User: Which surface of the target does this minibinder cover? The target is a MarR family winged helix-turn-helix transcriptional regulator from Pseudomonadota.

Target sequence: MPNQNRTPTRREVGQQLSFALYSAANRMARLHKPLLEPFGLTFPQYLVMLELFSAAPRAVGDLGTKLGMDTGTITPLLKRLELLGVATRTRDRTDERRVLVALSATGEALRHELWG

Starting binder, 71 residues: SSAFRRRFLREMLDILEYVIDKIEDSLEELEEERDDDDGDDDDEAIVRGLRSMLSAVKNARRRVRRALRNQ

Backbone model:
Amino acid sequence: MPNQNRTPTRREVGQQLSFALYSAANRMARLHKPLLEPFGLTFPQYLVMLELFSAAPRAVGDLGTKLGMDTGTITPLLKRLELLGVATRTRDRTDERRVLVALSATGEALRHELWG
Amino acid sequence: SSAFRRRFLREMLDILEYVIDKIEDSLEELEEERDDDDGDDDDEAIVRGLRSMLSAVKNARRRVRRALRNQ
């Protein structure tokens, strides 16, 4: 049996921290689930909303970079937020390759609901 | 509703404290290993990153503690 009291290696420290952060993220998501369910929001959608509360309108690319989400991850989240009526996407008139995301009036009202 | 908000904030605080403890443990272990004279810049960048993360999480803890006091 390995000595349980030995000093962990750098790799073992990194693994322990990675597990702890993943566990903490899951606990945070579970903590928020009852708050979000009445609005039909998942935790990742909530994180998108928080960033839009901080700064909107935002280019989709900038939003993805800030949240650590690639296009394949953030685009479906934004489509769902549009379907819920809390966000809008519009093409940037001055740069056809840019899409801007903004909050609707319904989305702005969630700012107060989510911090009750 | 007030009881719900207080319980929500307490649980958030517990999660933040857990993260702080784990980052601090990692920094202590890495600082013990840095006594080696190999000049590994990757280890310094990791420590700086963890210290930056620790500061941010401690700021979040302070805000949650303030919110709990205002309940």

Reply: It covers a largely helical stretch, from target Pro8 and Arg10, across a nonpolar strip including Leu17, Ala20, Ala24 and Met28, to Leu31 and His32. The binder's first helix supplies most contacts. All structures and binding outcomes here are computed predictions, not assay results.

User: Does changing the binder by F8W, L50Y and M53T weaken the interaction?

Reply: Yes, the predicted interaction weakens greatly. Binder Phe8 originally rests against target Leu31 and His32, while binder Leu50 and Met53 meet target Leu17 and Leu21. The candidate cannot be placed reliably, so crowding by the larger rings is only a guess. The start remains the parent sequence, the base for further changes.

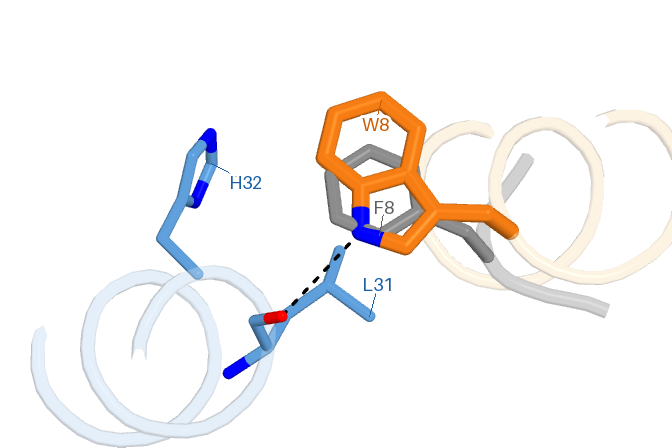
Binder F8W beside target Leu31 and His32, with the old side chain gray, the new one orange and target residues blue. Each close-up shows one of several predicted models, with close polar atoms joined by dashes; the text goes by what most predictions agree on, which may be fewer bonds.

User: What is your best estimate for F8I, K22V and I46E: stronger, weaker or preserved binding?

Reply: Much weaker, by this estimate. The changes remove the binder's Phe8 ring, shorten the side chain lying against target Ala20, and add a charge at a position without steady target contact. No dependable complex emerges to show which matters.

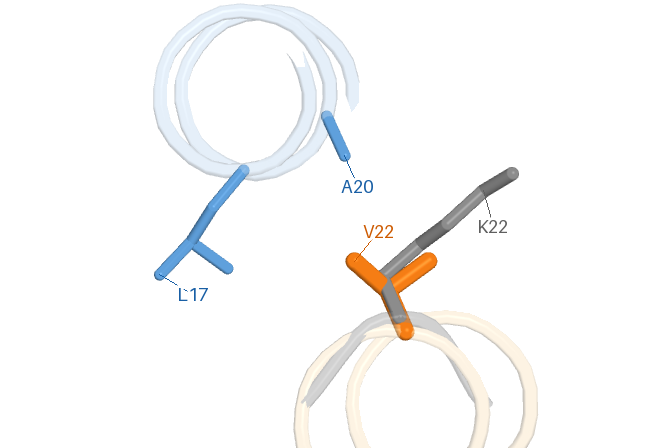
Binder K22V with target Leu17 and Ala20.

User: Tell me whether the M12F, S26A candidate gains or loses affinity.

Reply: It gains predicted affinity and becomes the parent sequence. Binder Phe12 covers target Met28 and Leu31 as methionine does, and binder Ala26, like serine, only grazes target Val13 and Leu17. Binder Glu33 eases off target Arg10. These contacts do not explain the gain, though alanine's preference for helices may contribute.

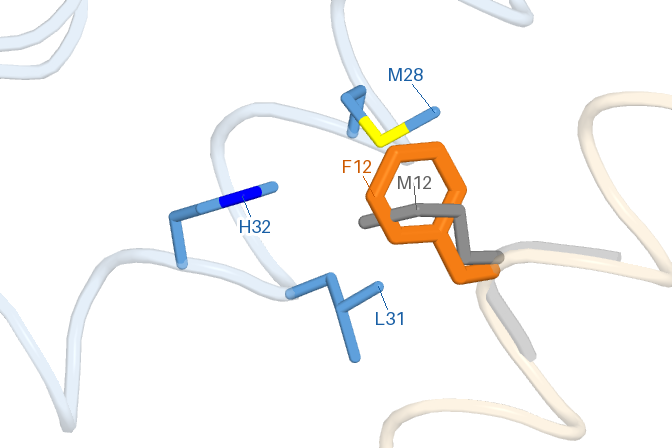
Binder M12F with target Met28, Leu31 and His32.

User: If D36E, D42E and A67K were made, would the binder lose grip?

Reply: No, its modelled grip tightens, and all three are kept. Binder position 36 still has no steady partner, position 42 loses a faint touch on target Arg10, and binder Lys67 just brushes target Gly116. Binder Asp43 also stops packing against that arginine. The interface offers no clear reason for the improvement.

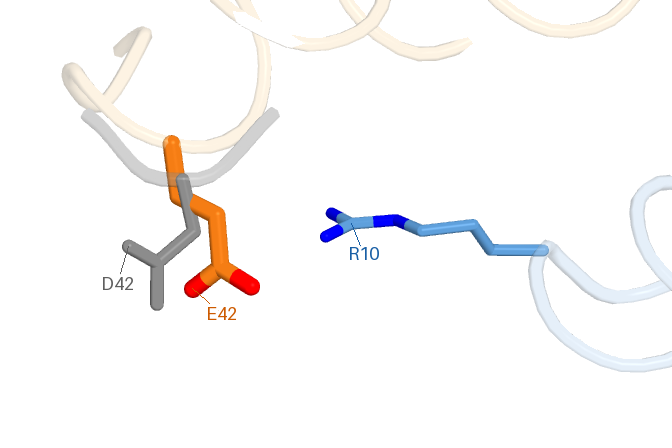
Binder D42E with target Arg10.

User: Do I15W, Y18D and V19Y weaken the interaction?

Reply: Yes, severely, in the prediction. In the parent sequence, Ile15 sits against target Ala24, Arg27 and Met28, Tyr18 covers target Ala20 and Ala24, and Val19 skims target Leu21 and Ala24. The candidate has no trustworthy placement. Two bulky rings and a carboxylate plausibly suit this close, mostly nonpolar fit poorly.

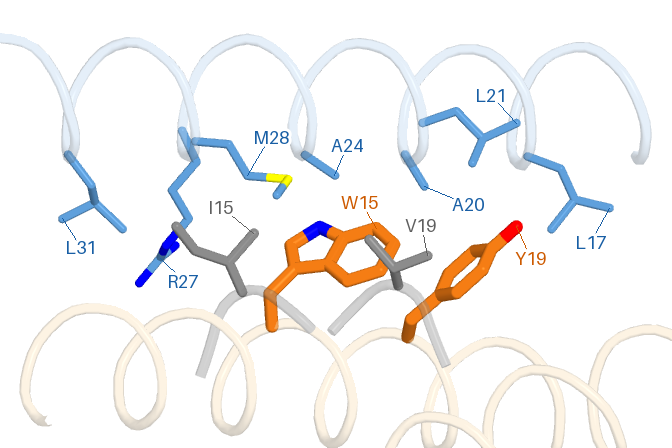
Binder I15W and V19Y with target residues including Leu21, Ala24, Arg27 and Met28.

User: Could you estimate whether Y18W with K22T strengthens, weakens or preserves binding?

Reply: Weakens, by this estimate. Binder Trp18 keeps target Ala20 and Ala24 and adds Ser23, while binder Thr22 still meets target Ala20. Farther along, target Arg10 loses binder Leu30 but gains packing and a backbone hydrogen bond from binder Glu33. Added contacts evidently need not mean a better fit.

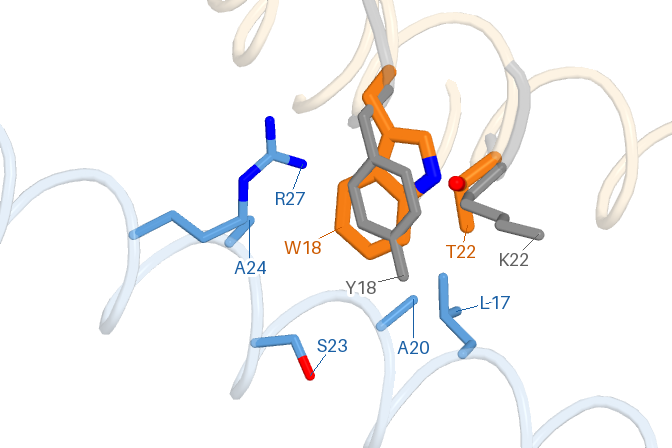
Binder Y18W and K22T with target residues including Ala20, Ser23 and Ala24.

User: Does the I15L, K67R candidate gain or lose affinity?

Reply: It loses a great deal of predicted affinity. Binder Leu15 retains target Ala24, Arg27 and Met28, position 67 gives up its slight touch on target Gly116, and binder Ala26 settles against target Leu17. So little change hardly explains the loss. Isoleucine's branching may matter, but I15L is not tested alone.

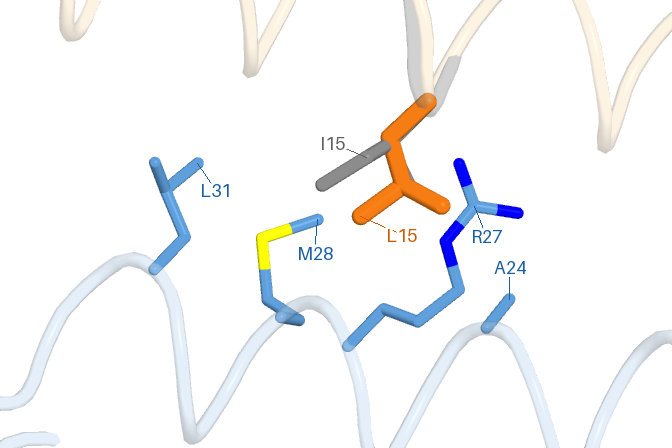
Binder I15L with target Ala24, Arg27, Met28 and Leu31.

User: Would F12M with A56K loosen the binder's grip?

Reply: No, the computed grip stays about the same, and the parent sequence stands. Methionine reaches target Met28 and Leu31 just as phenylalanine does, and binder position 56 has no steady contact either way. This suggests the ring at position 12 is dispensable.

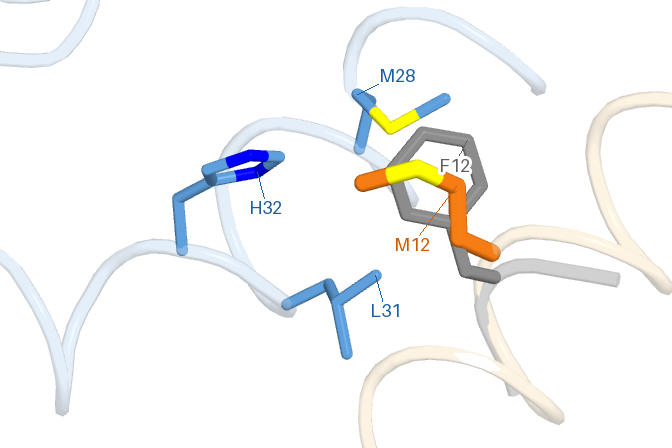
Binder F12M with target Met28, Leu31 and His32.

User: Do L9A, E29D and E33I weaken the interaction?

Reply: No, the predicted interaction tightens, making this the parent sequence. Where binder Glu33 only grazes target Arg10, Ile33 lies against target Thr7, Thr9 and Arg10. Binder Asp29 keeps target Pro8 and Val13, and binder Ala9 has no steady partner. Nearby, binder Glu36 gains a hydrogen bond to target Thr7, and binder Leu30 moves from target Arg10 to Val13. Isoleucine may suit the carbon-rich parts of threonine and arginine, although the credit belongs to the three changes together.

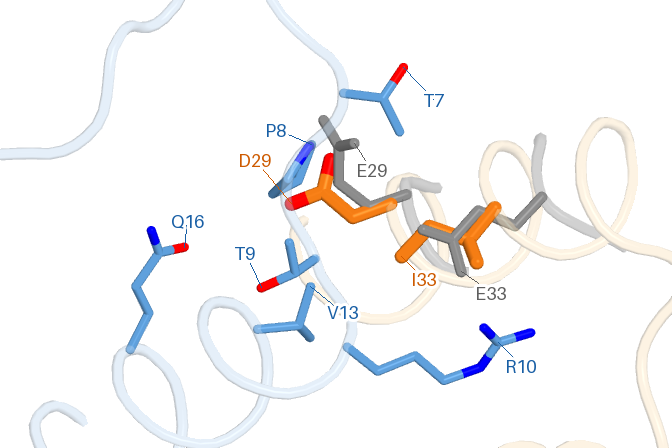
Binder E29D and E33I with target residues including Thr7, Pro8, Thr9, Arg10 and Val13.

User: What is your estimate for binding with E11V, D14E and K67I?

Reply: Far weaker, as computed. Binder Val11 adds target His32 to its contact with Leu31, position 14 shifts its light touch from target Arg27 to Leu31, and position 67 stays unengaged. Binder Phe8 and Phe12 both lose target Leu31, while binder Ser1 forms backbone hydrogen bonds with target His112 and Glu113. This end of the helix appears to reseat at the expense of its aromatic packing.

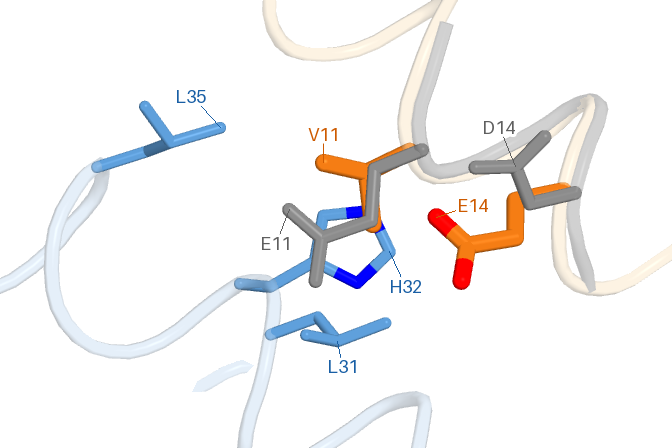
Binder E11V and D14E with target Leu31, His32 and Leu35, the old binder overlaid on the new pose.

User: Tell me whether E11F with K22M gains or loses affinity.

Reply: It loses predicted affinity heavily. Binder Glu11 and Lys22 lie against target Leu31 and Ala20 respectively, yet nonpolar replacements give no credible bound arrangement. The charged originals may work by packing their carbon stems while leaving their tips in water.

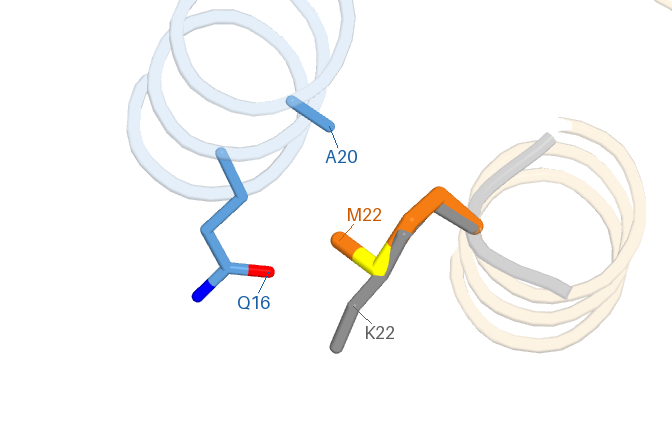
Binder K22M with target Gln16 and Ala20.

User: With A26D and E32R, would the binder lose grip?

Reply: Yes, its grip is expected to loosen. Binder Asp26 presses on target Val13, which alanine only skims, and binder Asp29 loses that residue. Binder Arg32 touches target Thr7 without the hydrogen bond glutamate makes. Either a charge against a nonpolar patch or the missing bond could be responsible.

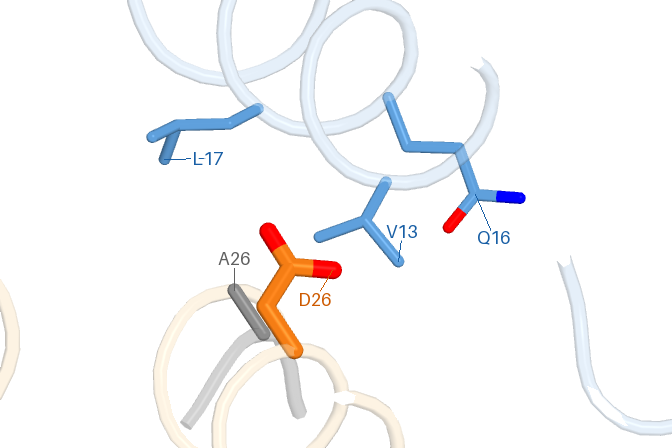
Binder A26D with target Val13, Gln16 and Leu17.

User: Does F12M with L27I weaken the interaction?

Reply: No, the modelled interaction is essentially unaffected, and neither change is kept. Binder Met12 lets go of target His32 but holds Met28 and Leu31, which seem the more important partners. Binder position 27 has no steady target contact with either side chain.

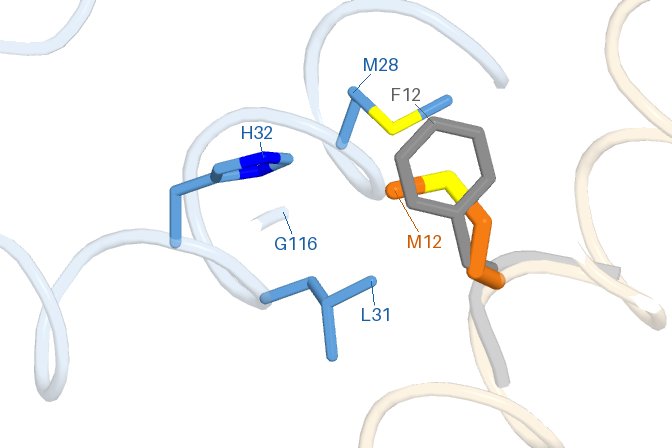
Binder F12M with target Met28, Leu31, His32 and Gly116.

User: Would you expect E11N, D29H and G39A to strengthen, weaken or preserve binding?

Reply: Weaken it sharply, by this estimate. The changes alter the binder's contacts with target Leu31 at one end and Pro8 and Val13 at the other, and replace a loop glycine that may help the binder turn. Without a reliable complex, the cause stays open.

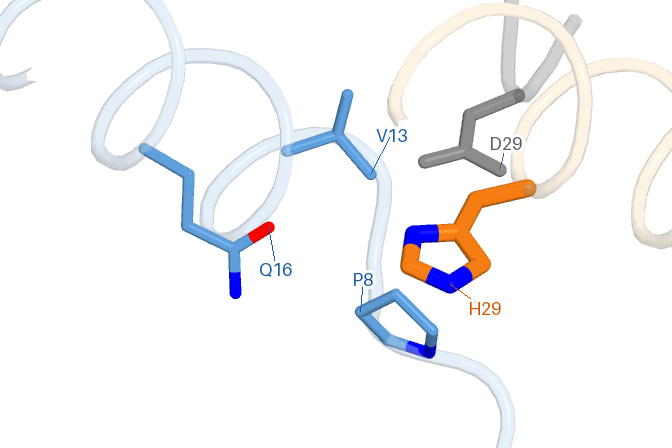
Binder D29H with target Pro8, Val13 and Gln16.

User: Does the F4E, F12M, V19A candidate gain or lose affinity?

Reply: Neither; predicted affinity is about level, so the parent sequence stays. Binder Glu4 keeps only a trace of phenylalanine's contact with target Trp115, Met12 drops target His32, and Ala19 no longer reaches target Leu21. New packing may compensate: binder Phe8, Ala26 and Met53 pick up target Gly116, Leu17 and Leu21 respectively.

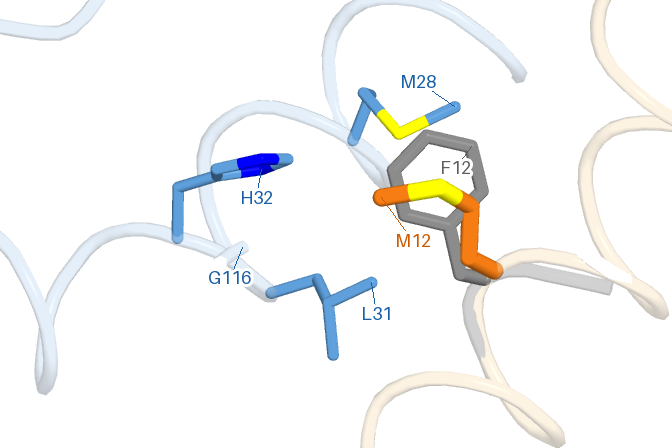
Binder F12M beside target Met28, Leu31, His32 and Gly116.

User: If F8L and E36D were made, would the grip loosen?

Reply: Yes, the predicted grip loosens. Binder Phe8 spans target Leu31, His32 and Trp115, whereas leucine reaches only Leu31. Binder Asp36 loses glutamate's hydrogen bond and packing with target Thr7, and binder Phe12 slips off target His32. Both replacements may simply be too short.

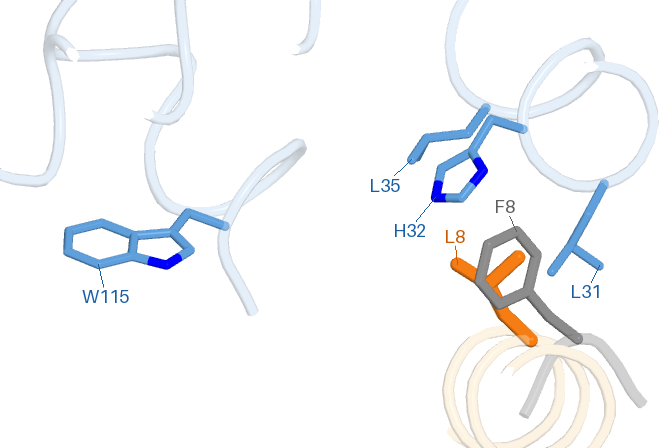
Binder F8L with target Leu31, His32, Leu35 and Trp115.

User: Do R5F, F8M and E32Y weaken the interaction?

Reply: Yes, the computed interaction weakens. Binder positions 5 and 8 both lose target Trp115, although Met8 keeps target Leu31 and His32. Binder Tyr32 leans on target Thr7, but the hydrogen bonds from binder positions 32 and 36 disappear. Losses at either end could account for the result.

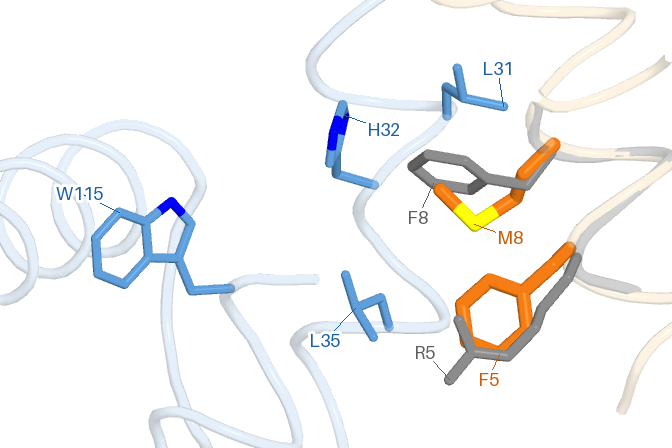
Binder F8M and R5F with target Leu31, His32, Leu35 and Trp115.

User: Which design is best overall?

Reply: The one carrying L9A, M12F, S26A, E29D, E33I, D36E, D42E and A67K. It is predicted to bind far better than the start, with a confidently modelled interface.

Final sequence: SSAFRRRFAREFLDILEYVIDKIEDALEDLEEIRDEDDGDDEDEAIVRGLRSMLSAVKNARRRVRRKLRNQ

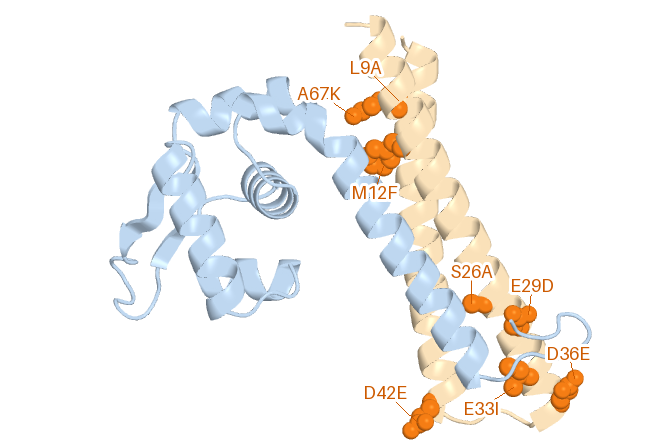
The whole final complex, with the target pale blue, the binder pale orange and side chains that differ from the start as orange spheres.

User: What does this target want from a binder?

Reply: The predictions favor a long helix with a nonpolar middle and contacts at both ends, though grouped changes make each preference an inference. At one end, they favor binder Phe8 across target Leu31, His32 and Trp115, with phenylalanine or methionine at binder position 12 over target Met28 and Leu31. Centrally, they favor binder Ile15 and Tyr18 around target Ala24, a small, uncharged binder residue 26, and binder Leu50 on target Leu17.

At the other end, they favor binder Asp29 and Leu30 against target Val13, and Ile33 against target Thr7, Thr9 and Arg10. Acidic residues complete this patch: binder Glu32 and Glu36 hydrogen-bond to target Thr7, and binder Asp37 and Asp43 form salt bridges with target Arg10.

The changes to avoid are those seen in poorer candidates: replacing binder Phe8 or Ile15, even conservatively, adding bulk or charge to the central face, making Glu11 or Lys22 nonpolar, and giving up the hydrogen bonds to target Thr7.